# Tuning a helical minibinder against a DUF4864 protein

Our target is a DUF4864 domain-containing protein from an unclassified Pararhizobium, possibly just one domain of it. The site combines a helical region, a face of β-strands and nearby loops.

Here is the target: MHKIITRAIAATAGAIAMIGLTSGMAAAQNVAAADQTEIQSIIRSQVDAFVTDNSSTAFSFAAPSIKNMFVTEENFMNMVRQQYPQVFRPRTFEFGRLVDGPTGPVQEVYITGPAGKDWLAVYTLEQQADGSWKISGCYLVPDKGAKV

And here is our starting binder, 80 residues long: MSEERDPFLKTARPYRKAIRELYEAHFPDDEEARELYEEVERRFEAVESGDGDDAFQPLKSALVQARVAMLYKLERRAAQ

Computed backbone of the complex, before any changes:
């Protein structure tokens, strides 16, 4: 005899109803293996586009928030060339962890920049309405724990 | 004069607000987060004071870097 008492005791939820957290929290709880493959393919394709100076392709992988900020492919490429030489011309490029967090997936990438220094690149991604992924930002830190 | 600034600032203001909210809510004692947030504020002040077209690129970069860094810090905290 299965007697499940489904008492929806939701008496304590009211105080945390602040919507300060953005929508990414609900969308990125579980990143499927197919999504991981797509995310890594997008990041690799964008880096390949940087290496071949293909501005339109590189910009096409950027999320709407990035496209709205930089407006043109040229502004975007200039920013990457100036601020992210490690990604613009990597010597080596290896994926690390994909972290599924409250604001969306974050892909770690181990990069050796053109000067031979090791970096951890942190990519954030945003899922589009059609389910595809776009790159919403990148942040680089020196990788003192690199396997060099 | 201000039409080119208006489209950019229309995008940048909500972005700056989101970064400030992340910082104040989650990282008020985090030195790295504070440095990132203060860089955003310095770059915003440079744009508002009319330091020419070259001020926009550093502000755009500061906004993206601060947002990504703070989101990463949140994820590291949640994964702990």
């Amino acid at each position: 005899m299965h007697k499940i008492i489904t008492r929806a005791i939701a008496a304590t939820a009211g105080a945390i109803a602040m919507i300060g957290l953005t929508s990414g929290m609900a969308a990125a709880q579980n990143v499927a293996a197919a999504d991981q493959t797509e995310i890594q393919s997008i990041i690799r394709s964008q880096v390949d586009a940087f290496v071949t100076d293909n501005s339109s392709t590189a910009f096409s992988f950027a999320a709407p928030s990035i496209k709205n900020m930089f407006v043109t492919e040229e502004n975007f490429m200039n920013m990457v060339r100036q601020q992210y030489p490690q990604v613009f011309r990597p010597r080596t490029f290896e994926f690390g962890r994909l972290v599924d967090g409250p604001t969306g997936p974050v892909q770690e990438v181990y990069i050796t920049g053109p000067a031979g220094k090791d970096w951890l690149a942190v990519y954030t991604l945003e899922q589009q309405a059609d389910g595809s992924w776009k790159i919403s930002g990148c942040y680089l830190v020196p990788d003192k724990g690199a396997k060099v | 004069m201000s039409e080119e600034r208006d489209p950019f600032l229309k995008t940048a203001r909500p972005y700056r607000k989101a970064i400030r909210e992340l910082y104040e809510a989650h990282f008020p004692d985090d030195e790295e987060a504070r440095e990132l947030y203060e860089e955003v504020e310095r770059r915003f002040e440079a744009v508002e004071s009319g330091d020419g077209d070259d001020a926009f690129q550093p502000l755009k970069s500061a906004l993206v870097q601060a947002r990504v860094a703070m989101l990463y810090k949140l994820e590291r905290r949640a994964a702990q």

The binder meets the site mainly through its third helix. Each round mutates the working design, meaning the best one so far. Every structure and effect we discuss is computed rather than measured, with effects drawn from comparisons of predicted interfaces.

## Round 1: K60→L

Where K60→L is made, the binder's predicted affinity climbs sharply. The lysine, on helix 3, lies against target M69 and F70 and hydrogen-bonds to the M69 backbone. Leucine gives up that bond but keeps both neighbors, and this greasy patch probably prefers an uncharged partner. We carry L60 forward.

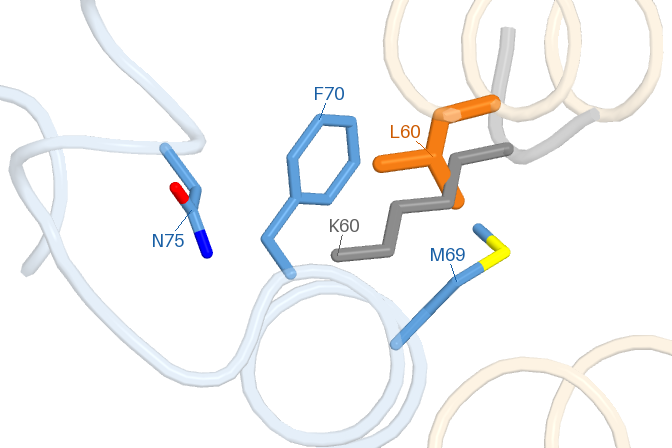
K60→L beside target M69, F70 and N75, with the old side chain gray, the new one orange and target residues blue. These views use one predicted model apiece and draw its polar contacts as dashes; some don't hold up in repeat predictions, and the text doesn't count them.

## Round 2: L71→E

Set against the working design, L71→E is predicted to bind far worse. The leucine rests on T103 in a target loop; with glutamate, the binder cannot be placed reliably. The cost of partly burying a charge is one plausible cause.

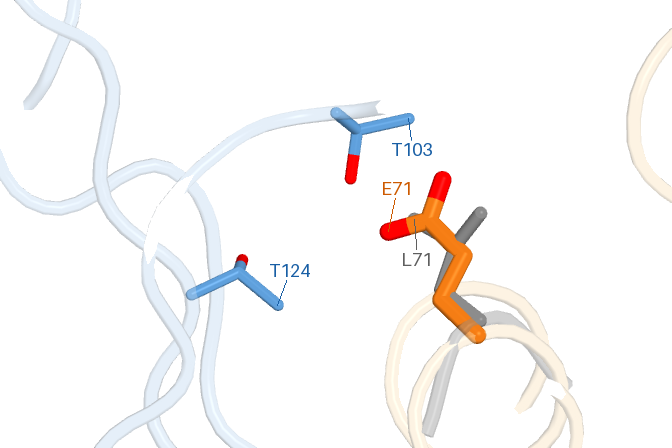
L71→E laid onto the earlier pose, near target T103 and T124.

## Round 3: F56→R

For this binder, F56→R hinders predicted binding. Neither side chain touches the target consistently. Binder F8 loses its contact with target V71, but the contacts offer no clear explanation.

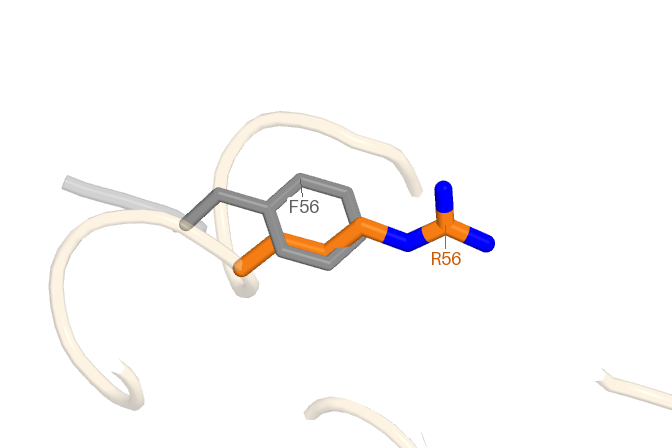
F56→R, with no target residue close enough to draw.

## Round 4: V68→N

Once V68→N is made, the modelled interaction is badly undermined. The valine sits on the target's strands, among V122, T124, G137, C138 and Y139. Asparagine yields no dependable binding mode, perhaps because its amide sheds water without finding adequate partners.

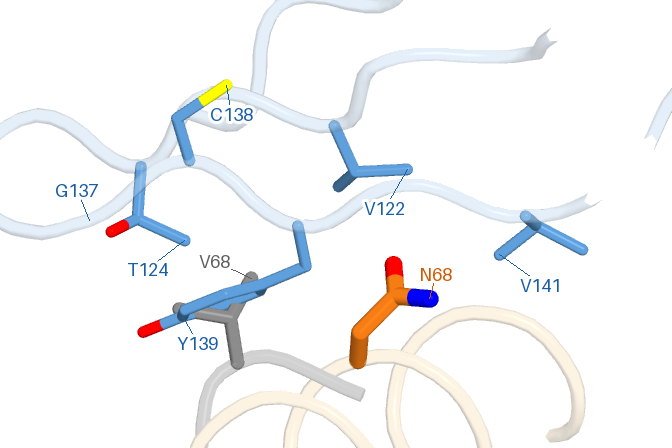
V68→N among target V122, T124, G137, C138 and Y139.

## Round 5: V64→W

With V64→W, predicted affinity falls steeply. The valine lies against target G137, where the helix comes close to a strand's backbone. Tryptophan is probably too large for that gap, and the complex no longer settles into a trustworthy arrangement.

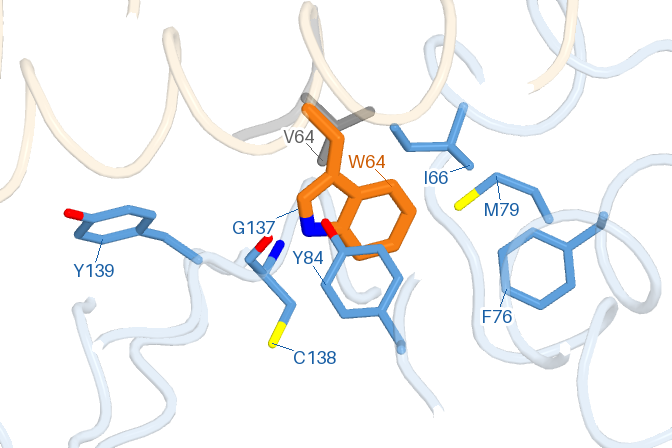
V64→W laid onto the earlier pose, near target I66, M79, G137 and Y139.

## Round 6: Y15→W + A69→I

Compared with the working design, Y15→W + A69→I has far worse computed binding. Beforehand, binder Y15 on helix 1 touches target M69, and binder A69 touches target Y139. Afterward, the binder's placement is uncertain. Both mutations add bulk, so crowding is plausible, but we cannot say at which position.

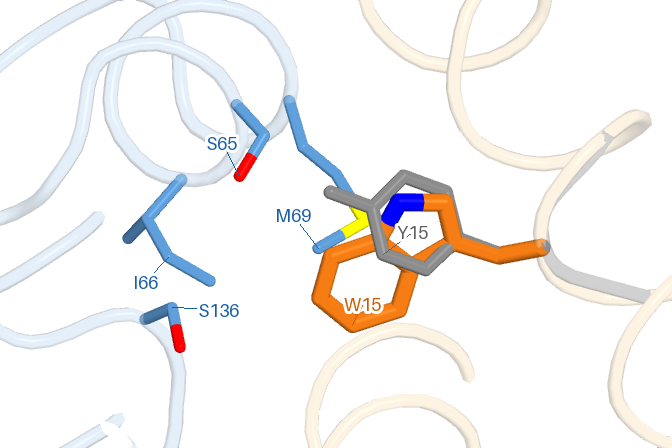
Y15→W laid onto the earlier pose, near target S65, I66, M69 and S136.

## Round 7: V68→S

V68→S greatly hinders predicted binding. The binder shifts, and serine keeps target G137, C138 and Y139, even hydrogen-bonding to the C138 backbone, but loses V122 and T124. Taken with the asparagine result, this suggests that a polar group cannot replace valine's nonpolar packing here.

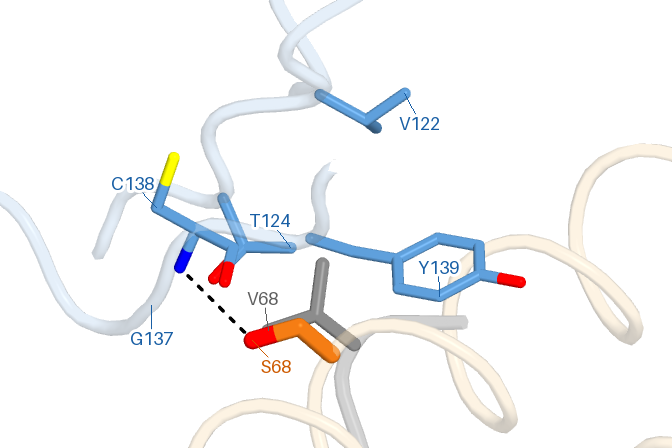
V68→S with target V122, T124, G137, C138 and Y139.

## Round 8: T11→V + L71→Q

Once T11→V + L71→Q is made, the predicted interaction weakens. On helix 1, position 11 keeps target M69 but loses target N68. Glutamine at 71 still touches target T103, now with a hydrogen bond, and reaches T124 as the binder repositions. The new polar contacts bring no net benefit, though neither mutation can be blamed alone.

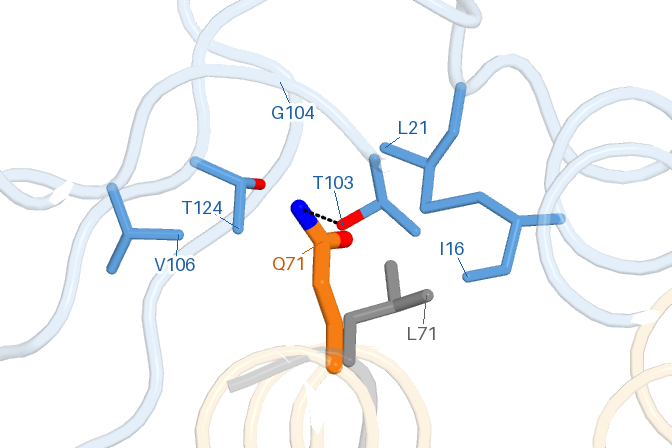
L71→Q near target T103, V106 and T124, with the old binder laid onto the new pose.

## Round 9: Y72→D

Where Y72→D is made, expected affinity plunges. The tyrosine covers target V106, L120 and V122 and hydrogen-bonds to E108. Aspartate leaves no convincing docked structure, probably because it removes the ring and brings a negative charge toward that glutamate.

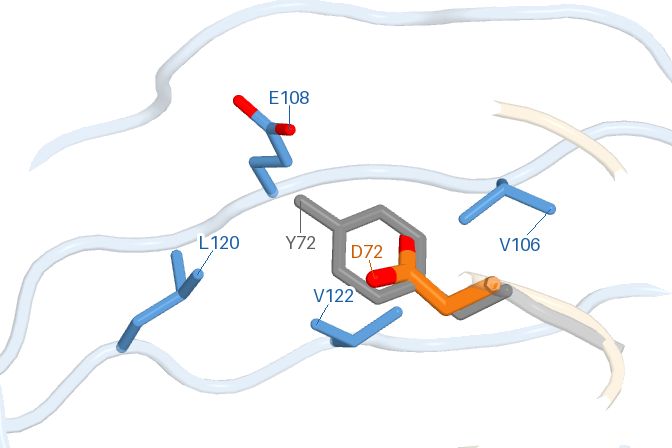
Y72→D laid onto the earlier pose, with target V106, E108, L120 and V122.

## Round 10: Q57→N

Against the working design, which still carries only K60→L, Q57→N is predicted to bind better. Glutamine touches target N78, M79 and Q82 and hydrogen-bonds to the M79 backbone. Asparagine stays against M79 and bonds to Q82 instead. The shorter amide may fit more comfortably beside this target helix, and we keep it.

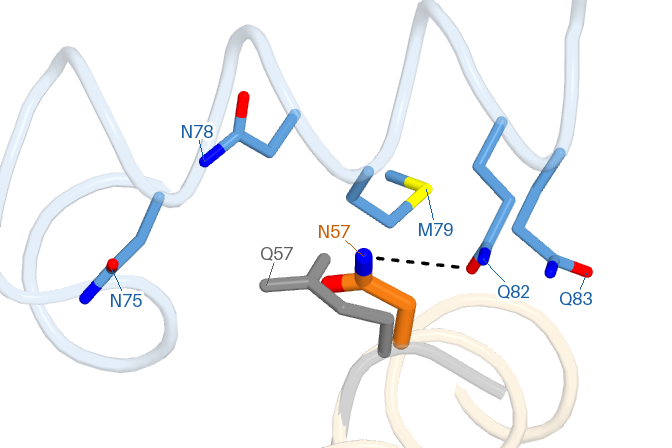
Q57→N beside target N78, M79 and Q82.

## Round 11: F56→R + P58→K

For this binder, F56→R + P58→K helps predicted binding. Position 56 still makes no lasting contact, and position 58 only grazes target Q82 and Q83, before and after. Elsewhere, binder D54 gains a hydrogen bond to target Q82 and binder V64 reaches target M69, while helix 1 loses some contacts.

Recall that F56→R alone was unfavorable in an earlier design. Replacing proline may let the start of helix 3 adjust, but P58→K is not tested alone, so the credit stays with the pair. Both go forward.

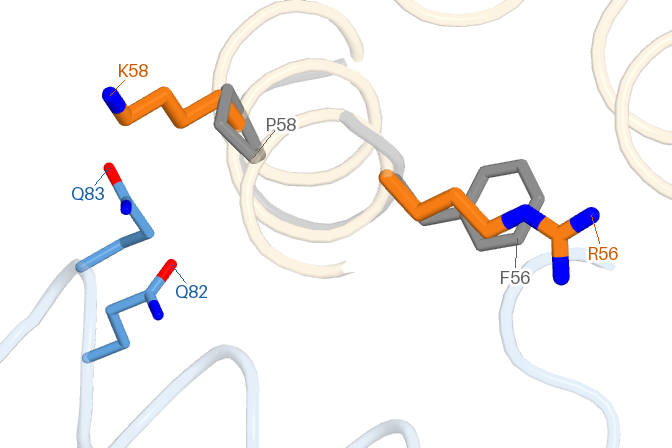
F56→R + P58→K with target Q82 and Q83.

## Round 12: A79→R

Once A79→R is made, the modelled interaction is roughly preserved. The alanine, near the binder's C-terminus, has no regular partner. Arginine comes near the like-charged target R97 at little apparent cost, perhaps because water screens the charges. The working design keeps alanine.

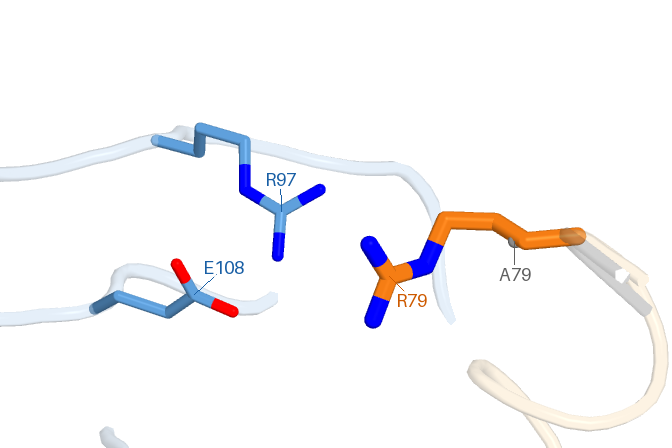
A79→R near target R97 and E108.

## Round 13: Y15→V + L60→K

With Y15→V + L60→K, predicted affinity drops a long way. Binder Y15 touches target M69 and hydrogen-bonds to the backbone of target S65; valine does neither. Lysine at 60 recovers its bond to the M69 backbone but returns a charge to that greasy patch. Round 1 suggests that this reversal is costly, though both mutations may contribute.

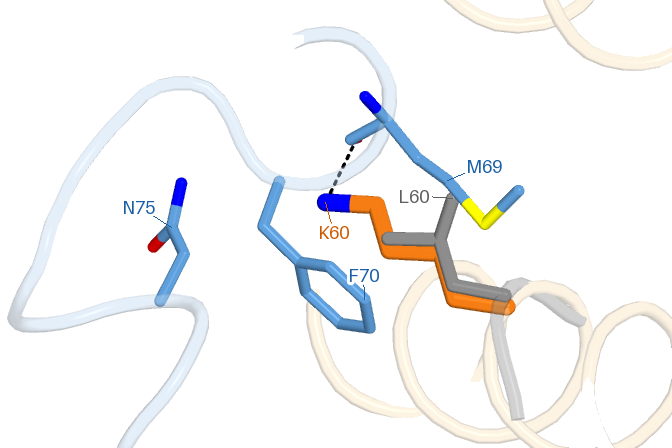
L60→K near target M69, F70 and N75, with the old binder laid onto the new pose.

## Round 14: R67→L

Next to the working design, R67→L is computed to bind far worse. The arginine forms a salt bridge with E126 on a target strand. Leucine cannot, and the binder's position becomes unreliable, suggesting that this charge pair helps locate helix 3.

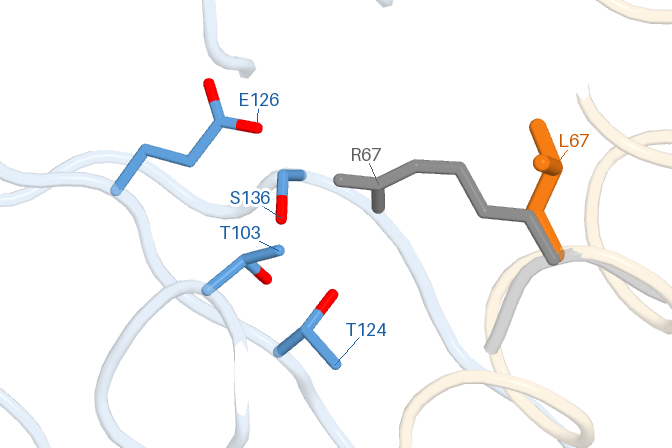
R67→L laid onto the earlier pose, near target T124, E126 and S136.

## Round 15: N57→V

N57→V hinders predicted binding. In the working design, asparagine now rests against target M79 and Q82. Valine keeps both and adds Q83, yet hydrogen bonds disappear between binder D54 and target Q82, and between binder Q65 and the target's L140 backbone. A short amide may support the surrounding geometry better than a β-branched side chain.

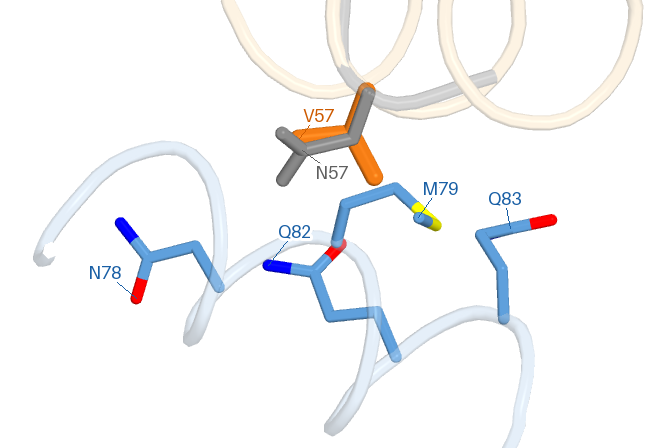
N57→V near target M79, Q82 and Q83, with the old binder laid onto the new pose.

## Round 16: Y15→A

Once Y15→A is made, the predicted interaction is undermined. Alanine loses the bond to the target's S65 backbone and only brushes target M69. Binder T11 picks up contact with M69, but that apparently does not make up for the tyrosine.

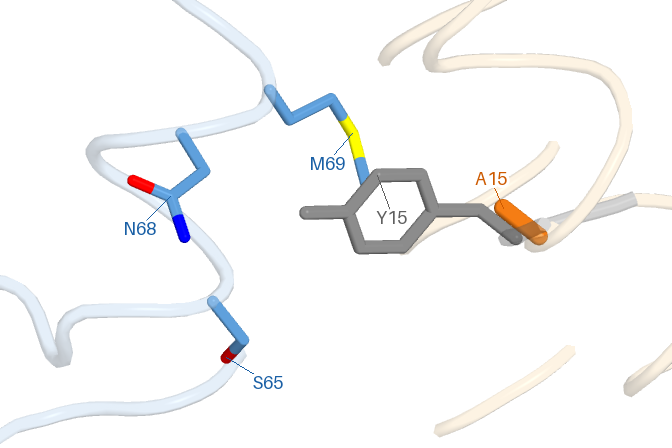
Y15→A beside target S65, N68 and M69.

## The resulting design and what the target wants

The best design overall comes from round 11 and carries F56→R + Q57→N + P58→K + K60→L. It is predicted to bind far better than the start, with a confidently modelled interface.

Here is its sequence: MSEERDPFLKTARPYRKAIRELYEAHFPDDEEARELYEEVERRFEAVESGDGDDARNKLLSALVQARVAMLYKLERRAAQ

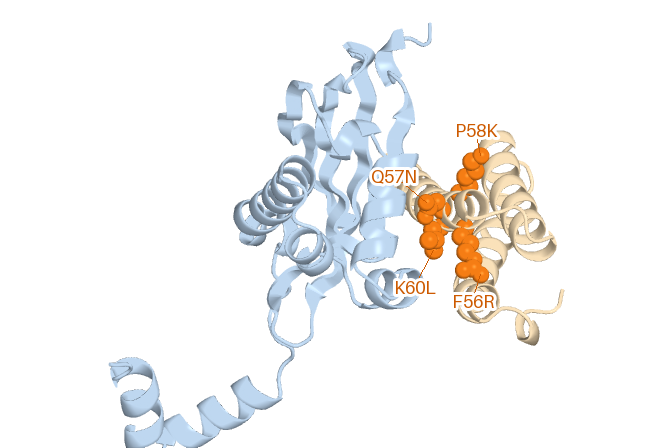
The whole complex, with the target pale blue, the binder pale orange and side chains that differ from the start as orange spheres.

So what do the predictions favor? Against the target's strands, they favor a helix with compact nonpolar side chains at binder positions 64 and 68, a tyrosine at 72 that both packs and bonds to target E108, and an arginine at 67 paired with target E126. Leucine at 71 suits the loop around target T103.

Against the target's helices, they favor leucine at 60 on target M69 and F70, tyrosine at 15 reaching over from helix 1, and a short amide at 57 beside target Q82. Arginine at 56 and lysine at 58 help as a pair, apparently indirectly.

They disfavor charge at 60, acidic residues at 71 or 72, polar side chains at 68, great bulk at 64, and removing the salt bridge at 67 or the ring at 15. In these models, a new hydrogen bond is a poor trade for well-fitted nonpolar packing.